A Two-Helix Binder on a Small Zinc Finger Protein: Eighteen Rounds of Mutation

The target is a small CPxCG-related zinc finger protein from Haloferacaceae, possibly a single domain of it. The site poses a mixed chemical problem. Greasy strand residues lie beside charged and polar ones, a tyrosine and an arginine stand at one edge, and a helix carrying both acidic and nonpolar side chains borders the other. A binder must bury the greasy part without leaving the charges unanswered. The structures and the binding outcomes described here were all computed; none was measured.

Target sequence: MTESYTCPQCGHTEDRPYRVRLIILTCPVCDENGQFLHTSFHSQLEAIPKDARPSGWEEMAVDEQMQYAIREGLIEIDLTGPMEE

Starting binder sequence: SIIREFEEMMKYYKKKRSPLGRALYFIFSLYYFSIKRALKRGPDSEDVKREVREKAEDAYDIAFRIYLKWLALN

Co-folded model of the target and the binder:
Amino acid sequence: MTESYTCPQCGHTEDRPYRVRLIILTCPVCDENGQFLHTSFHSQLEAIPKDARPSGWEEMAVDEQMQYAIREGLIEIDLTGPMEE
Amino acid sequence: SIIREFEEMMKYYKKKRSPLGRALYFIFSLYYFSIKRALKRGPDSEDVKREVREKAEDAYDIAFRIYLKWLALN
């Protein structure tokens, strides 16, 4: 079983055999060390409607976007375990 | 490889001067050595491979929970 993780800068994906919410690695496309979100979280962030996004959303770092989305209830973080389907 | 990934994370967080960076370095280093010990028993064993995967998942899960707590404070 493999899980997909998406680079926040360029959308490059990496597969890993473990299921977690994000991993940290240097993207081979961007050459930047970044927080690769599990694709399900990446999809939820991209699905946030523009009218729910704060001013300056696109200038925010991914962790700032996640913090805002969590605080405002715009995405669901499953804290019961990353191992659930 | 998982060993190389953990080595890169440890290098990255070793350079950070924040309490978050120190906490993440500590977590990944503990699991790094645990994973190395498991691999010495038989890196090709399916049981060892599963154990290594579970340890990596544990490390990332703990690190993510610390990260969320840190964001709430800052």

The starting binder, a 74-residue minibinder, was modelled with its helices 1 and 3 against the target. From helix 1, Glu5 paired with the target's Arg16, while Met9 and Tyr13 packed on its Ile24. From helix 3, Tyr60 covered the target's Tyr18, Val20 and Ile23, Phe64 covered its Arg21, Leu22 and Ile77, and Tyr67 met its Asp63. In each round a mutation was made to the baseline, the best design so far, and replaced it only if predicted to bind better.

1. The first round changed arginine 65 to tyrosine, in helix 3. Engagement of the target by this variant was predicted to persist unchanged, and the baseline stayed as it was. The arginine side chain had hydrogen-bonded to the backbone of the target's Leu79; the tyrosine made no steady contact. That single polar link apparently contributed little to the predicted affinity.

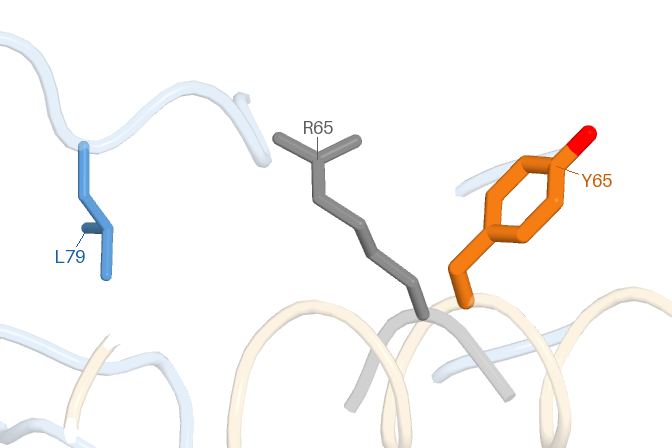
Arginine 65 to tyrosine, with the old side chain in gray, the new one in orange and the target's Leu79 in blue. In every panel, a dashed line is a polar contact in that particular model; a bond that most other predictions lack is treated as absent in the text.

2. The second round changed tyrosine 67 to lysine, in helix 3. Introduced into the binder, it gave a predicted affinity that was improved, and the variant became the baseline. Tyrosine had packed on and hydrogen-bonded to the target's Asp63. Lysine formed a salt bridge with Asp63, hydrogen-bonded to Gln35 and packed on Leu22, while the binder's Phe64 gained contact with the target's Phe41. A positive charge facing an acidic residue probably helped.

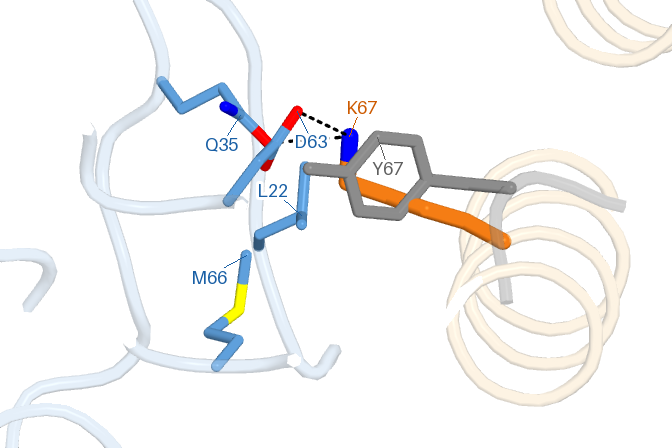
Tyrosine 67 to lysine, shown with the target's Leu22, Gln35, Asp63 and Met66.

3. The third round changed tyrosine 60 to tryptophan, in helix 3. The mutation was predicted to compromise affinity for the target, and the baseline was kept. Tyr60 had packed on the target's Tyr18, Val20 and Ile23. With tryptophan, the modelling did not settle on a trustworthy arrangement, so no new contacts can be read. The larger side chain may simply have been too big for this spot.

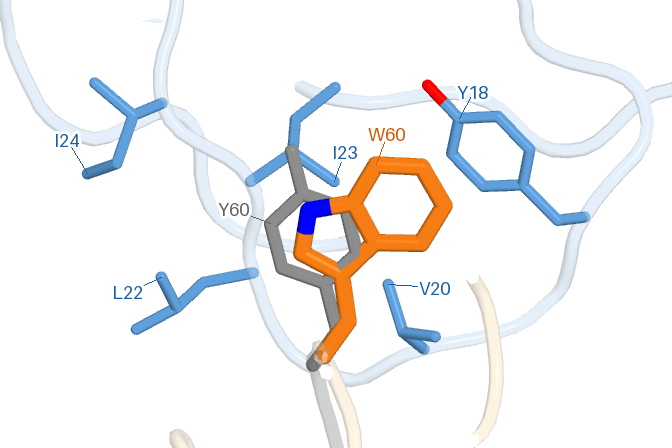
Tyrosine 60 to tryptophan, shown with the target's Tyr18, Val20, Leu22, Ile23 and Ile24.

4. The fourth round changed methionine 9 to asparagine, in helix 1. Introducing it into the binder increased its predicted affinity for the target, and the variant was carried forward. Methionine had only packed on the target's Ile24. Asparagine still packed there, and its side chain also hydrogen-bonded to the backbone of Ile24. A polar side chain able to satisfy the strand's backbone is a likely reason for the gain.

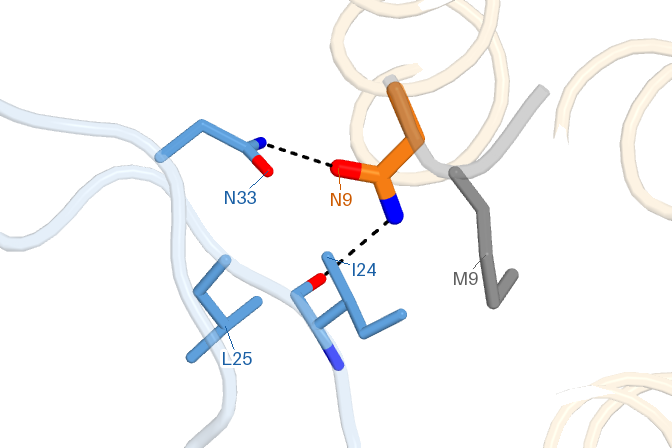
Methionine 9 to asparagine, shown with the target's Ile24, Leu25 and Asn33.

5. The fifth round changed glutamate 57 to aspartate, in helix 3. What happened to predicted binding was that it stayed put, and so did the baseline. Both side chains packed on the target's Tyr18 and Val20 and hydrogen-bonded to the backbone of Arg19. The shorter acid kept the same charge and the same contacts, which fits the unchanged result.

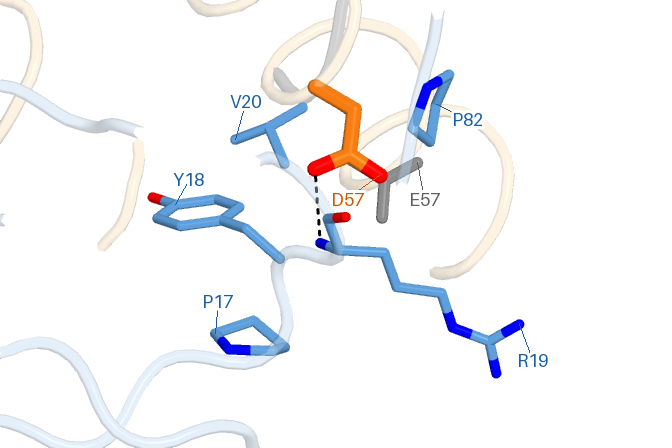
Glutamate 57 to aspartate, shown with the target's Pro17, Tyr18, Arg19, Val20 and Pro82.

6. The sixth round changed glutamate 5 to tryptophan, in helix 1. By prediction, it made the binder bind the target far worse, and the baseline was retained. Glu5 had formed a salt bridge with the target's Arg16, hydrogen-bonded to Tyr18 and packed on Tyr18 and Leu25. The tryptophan model gave no reliable placement. Tryptophan carries no charge to answer Arg16, which probably accounts for part of the loss.

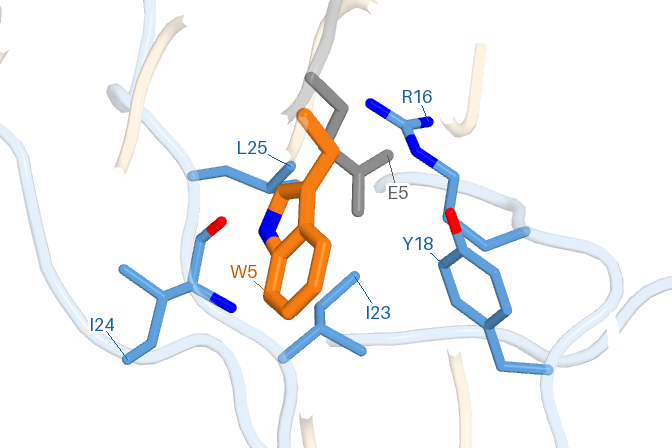
Glutamate 5 to tryptophan, laid onto the earlier design's pose, with the target's Arg16, Tyr18, Ile23, Ile24 and Leu25.

7. The seventh round changed glutamate 5 to aspartate, at the same position. Engagement of the target by this variant was predicted to intensify, and it became the baseline. Aspartate kept the salt bridge with the target's Arg16 and the hydrogen bond to Tyr18. It packed on Arg16 rather than on Tyr18 and Leu25. The negative charge was preserved, but the contacts do not clearly show why the shorter acid was favored.

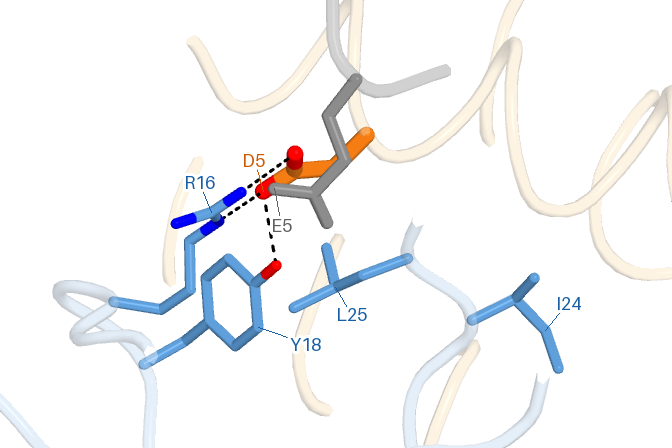
Glutamate 5 to aspartate, shown with the target's Arg16, Tyr18, Ile24 and Leu25.

8. The eighth round changed isoleucine 3 to leucine, in helix 1. Introduced into the binder, it gave a predicted affinity that was conserved, and the baseline did not move. Neither side chain made a steady contact with the target. Exchanging one nonpolar residue for another of the same size, away from the interface, would be expected to matter little.

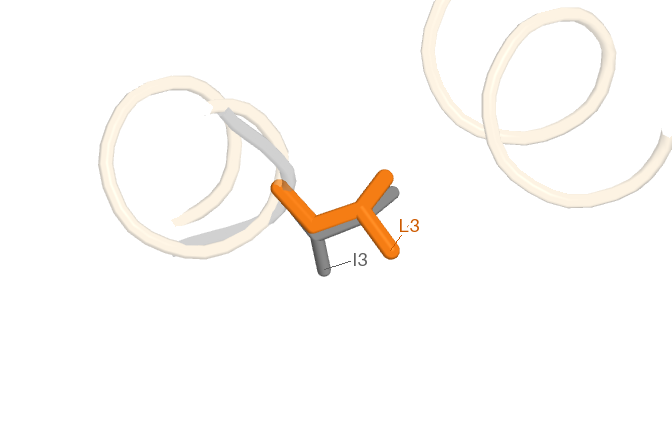
Isoleucine 3 to leucine, with no target residue close enough to be drawn.

9. The ninth round changed tyrosine 13 to leucine, in helix 1. The mutation was predicted to compromise affinity for the target severely, and the baseline stood. Tyr13 had packed on the target's Ile24; leucine made no steady contact. The binder's Glu8 also lost its hydrogen bond to the target's Asn33, while Arg53, Ala56 and Leu71 picked up new packing that did not compensate. The smaller side chain, without an aromatic ring, probably left Ile24 poorly covered.

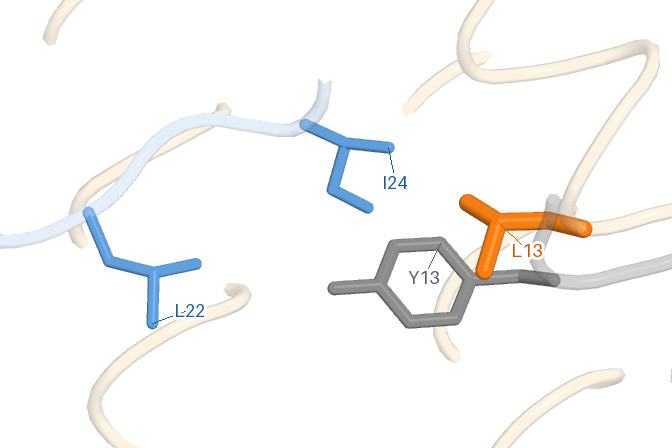
Tyrosine 13 to leucine, shown with the target's Leu22 and Ile24.

10. The tenth round changed phenylalanine 64 to tyrosine, in helix 3. Introducing it into the binder greatly decreased its predicted affinity for the target, and the baseline was kept. Phe64 had packed on the target's Arg21, Leu22, Phe41, Ile77 and Leu79. Tyrosine kept Arg21 and Leu22, added Met66 and lost the other three. The whole pose shifted, and Asp5 gave up its hydrogen bond to the target's Tyr18. The added hydroxyl was probably unwelcome in such greasy surroundings.

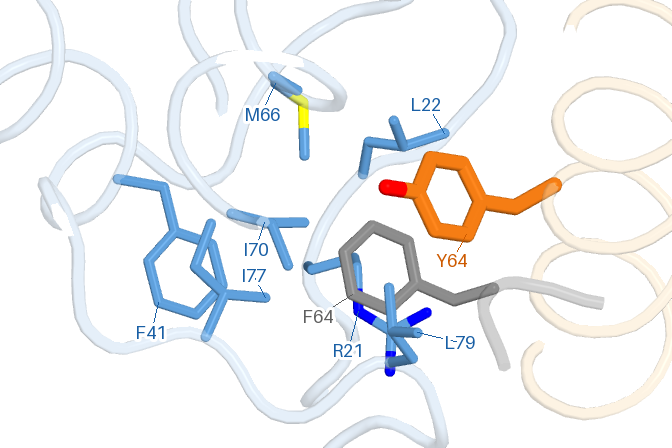
Phenylalanine 64 to tyrosine, shown with the target's Arg21, Leu22, Phe41, Met66, Ile70, Ile77 and Leu79.

11. The eleventh round changed phenylalanine 64 to isoleucine, at the same position. What happened to predicted binding was that it went down, and the baseline remained. Isoleucine packed on the target's Leu22, Ile24 and Gln35, but lost Arg21, Phe41, Ile77 and Leu79. The pose shifted again, and Glu8 lost its hydrogen bonds to the target's Thr26 and Asn33. Isoleucine is nonpolar but smaller than phenylalanine, so it probably filled the site less well.

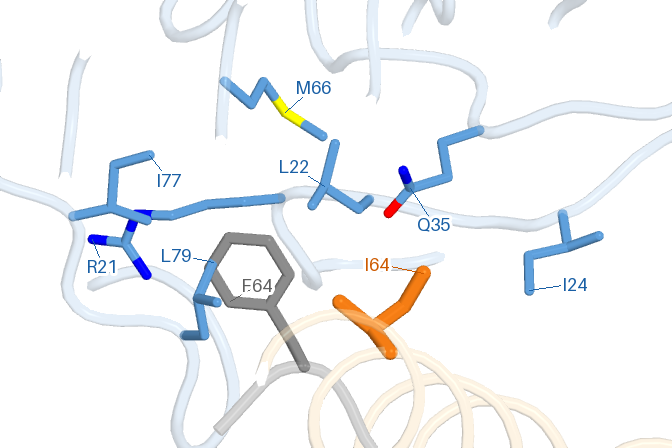
Phenylalanine 64 to isoleucine, shown with the target's Arg21, Leu22, Ile24, Gln35, Met66, Ile77 and Leu79.

12. The twelfth round changed leucine 71 to lysine, near the end of helix 3. By prediction, it made the binder bind the target far worse, and the baseline was unchanged. The backbone of Leu71 had hydrogen-bonded to the target's Gln67. Lysine instead formed a salt bridge with the target's Glu64, yet the binder's Phe64 lost its packing on Phe41, Ile77 and Leu79. The new charge pair apparently did not repay that lost nonpolar contact.

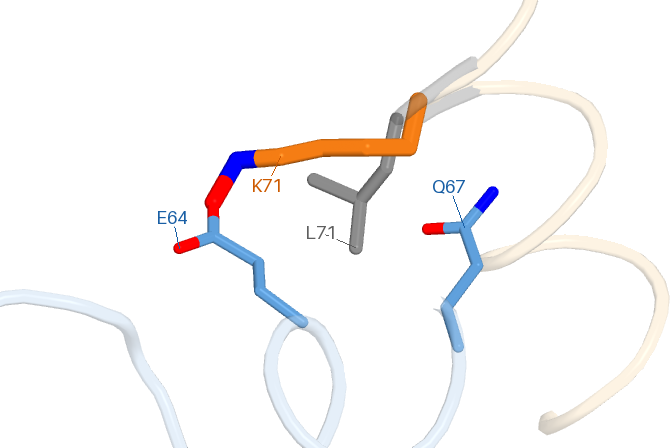
Leucine 71 to lysine, with the old binder laid onto the new pose and the target's Glu64 and Gln67 drawn.

13. The thirteenth round changed lysine 67 to alanine, in helix 3. Engagement of the target by this variant was predicted to wane sharply, and the baseline held. Lys67 had bridged to the target's Asp63, hydrogen-bonded to Gln35 and packed on Leu22; alanine made no steady contact. The binder's Phe64 also lost its packing on Leu22, Phe41 and Leu79. Alanine has neither the charge nor the length to replace lysine here, a likely source of the loss.

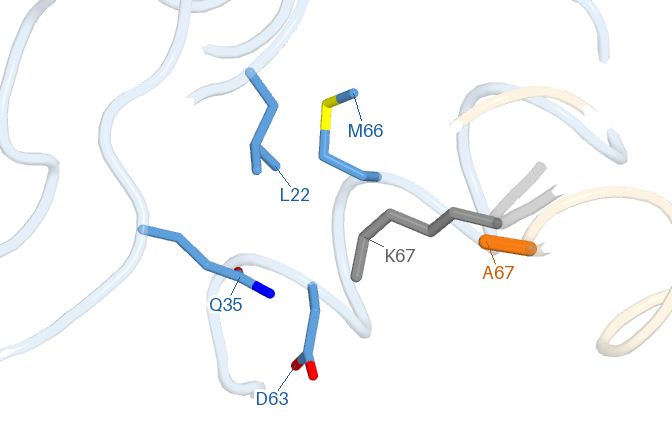
Lysine 67 to alanine, shown with the target's Leu22, Gln35, Asp63 and Met66.

14. The fourteenth round changed leucine 71 to tyrosine, in helix 3. Introduced into the binder, it gave a predicted affinity that was badly compromised, and the baseline was kept. Tyrosine packed on the target's Asp63 and Gln67 and hydrogen-bonded to Asp63, but the backbone hydrogen bond to Gln67 disappeared. The contacts gained look favorable on their own, so they do not explain the size of the drop.

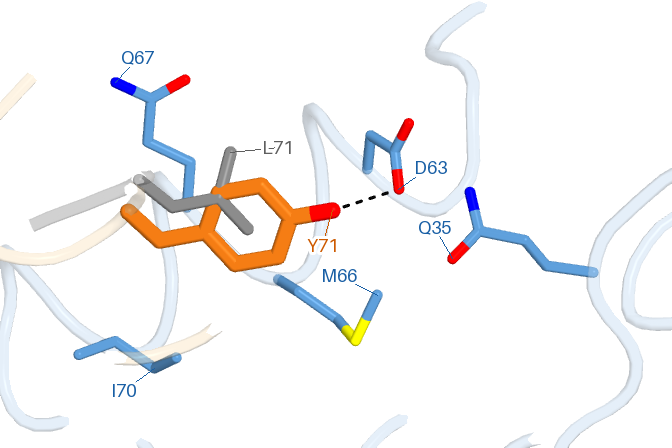
Leucine 71 to tyrosine, shown with the target's Gln35, Asp63, Met66, Gln67 and Ile70.

15. The fifteenth round changed leucine 73 to methionine, at the end of helix 3. The mutation was predicted to spare affinity for the target, and the baseline stayed in place. Neither leucine nor methionine made a steady contact with the target. Both are nonpolar, and a swap between them outside the interface would be expected to have little effect.

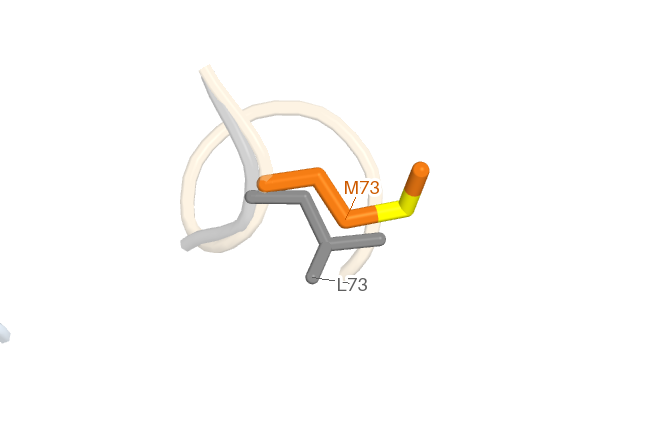
Leucine 73 to methionine, with no target residue close enough to be drawn.

16. The sixteenth round changed leucine 68 to isoleucine, in helix 3. Introducing it into the binder increased its predicted affinity for the target, and the variant became the baseline. Both side chains packed on the target's Ile70, Ile77 and Leu79. The one recorded gain was elsewhere, a hydrogen bond from the backbone of the binder's Ala72 to the target's Arg71. Nonpolar character was kept, but the contacts only partly explain the improvement.

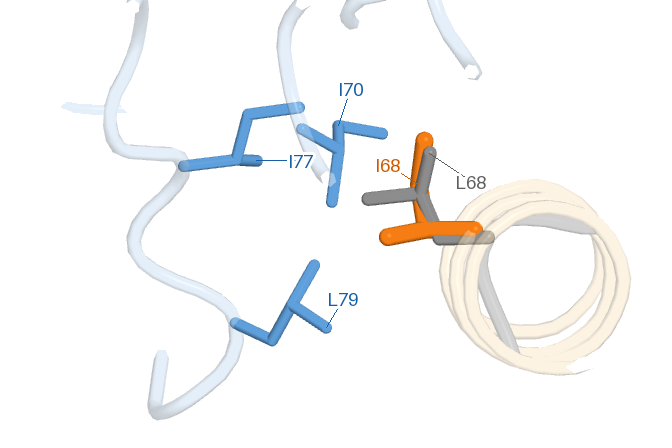
Leucine 68 to isoleucine, shown with the target's Ile70, Ile77 and Leu79.

17. The seventeenth round changed leucine 71 to glutamine, in helix 3. What happened to predicted binding was that it went down steeply, and the baseline was retained. Leu71 had packed on the target's Met66 and Gln67, with its backbone hydrogen-bonded to Gln67. Glutamine kept that backbone bond and added a hydrogen bond to Asp63, but lost Met66. The binder's Lys67 also lost its packing on Leu22. A polar side chain was probably a poor substitute beside Met66.

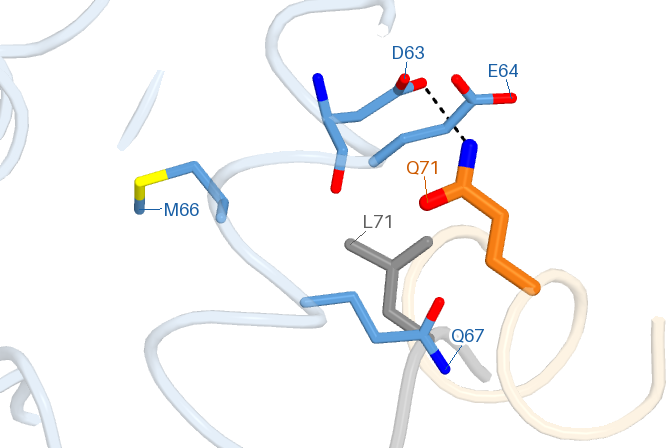
Leucine 71 to glutamine, shown with the target's Asp63, Glu64, Met66 and Gln67.

18. The eighteenth round changed glutamate 8 to lysine, in helix 1. By prediction, it made the binder bind the target worse, and the baseline was not replaced. Glu8 had hydrogen-bonded to the target's Thr26 and Asn33, whereas lysine made only marginal contact with them. Nearby, Asp5 lost its packing on the target's Arg16 and its hydrogen bond to Tyr18. Reversing the charge probably disturbed this polar patch.

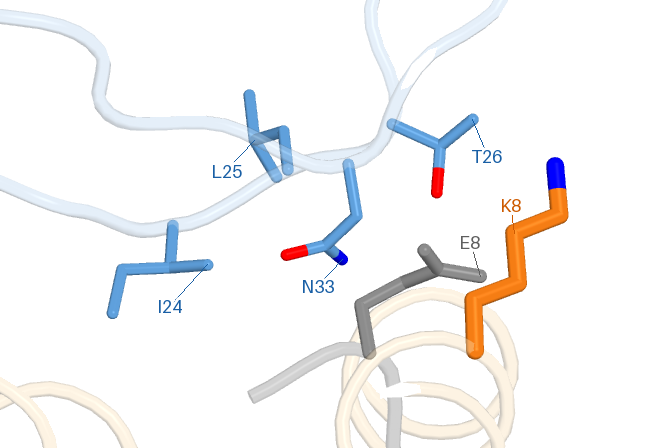
Glutamate 8 to lysine, shown with the target's Ile24, Leu25, Thr26 and Asn33.

The best design overall was the variant from round sixteen. It differs from the start by four mutations: glutamate 5 to aspartate, methionine 9 to asparagine, tyrosine 67 to lysine and leucine 68 to isoleucine. It was predicted to bind far better than the starting binder, with a confidently modelled interface.

Final binder sequence: SIIRDFEENMKYYKKKRSPLGRALYFIFSLYYFSIKRALKRGPDSEDVKREVREKAEDAYDIAFRIKIKWLALN

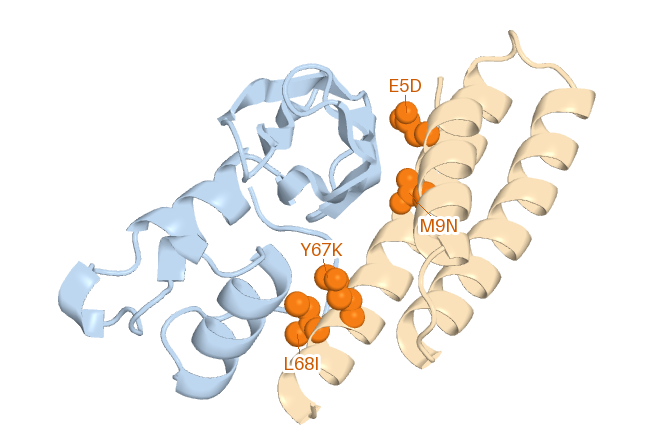
The whole final complex, with the target in pale blue, the binder in pale orange and the side chains that differ from the start as orange spheres.

What this target wants from a binder, as far as the predictions show, is a greasy center framed by well-placed charges. At the center, position 64 favors phenylalanine: tyrosine and isoleucine both lost contact with the target's Phe41, Ile77 and Leu79. Position 68 favors a branched nonpolar residue, isoleucine over leucine, against Ile70, Ile77 and Leu79. Position 71 favors leucine; lysine, tyrosine and glutamine all fared far worse, even when they made new polar contacts.

Around that center, position 67 favors lysine, which answers the target's Asp63 and reaches Gln35 and Leu22. Position 5 favors a short acid facing Arg16 and Tyr18, and position 8 favors glutamate over lysine near Thr26 and Asn33. Position 9 favors asparagine, which can both pack on Ile24 and bond to its backbone. Tyrosine is the better choice at position 13 than leucine, and at position 60 than tryptophan, though only one alternative was tried at each.

The predictions favor avoiding bulky tryptophan at positions 5 and 60, truncation at 67, and polar replacements at 71. Some positions look forgiving: 57 accepted either acid, 65 lost its hydrogen bond without a predicted penalty, and conservative swaps at 3 and 73, away from the target, changed nothing. The broader lesson is that a new hydrogen bond or salt bridge is not worth having for its own sake; here it seemed to help only where the nonpolar packing around it survived.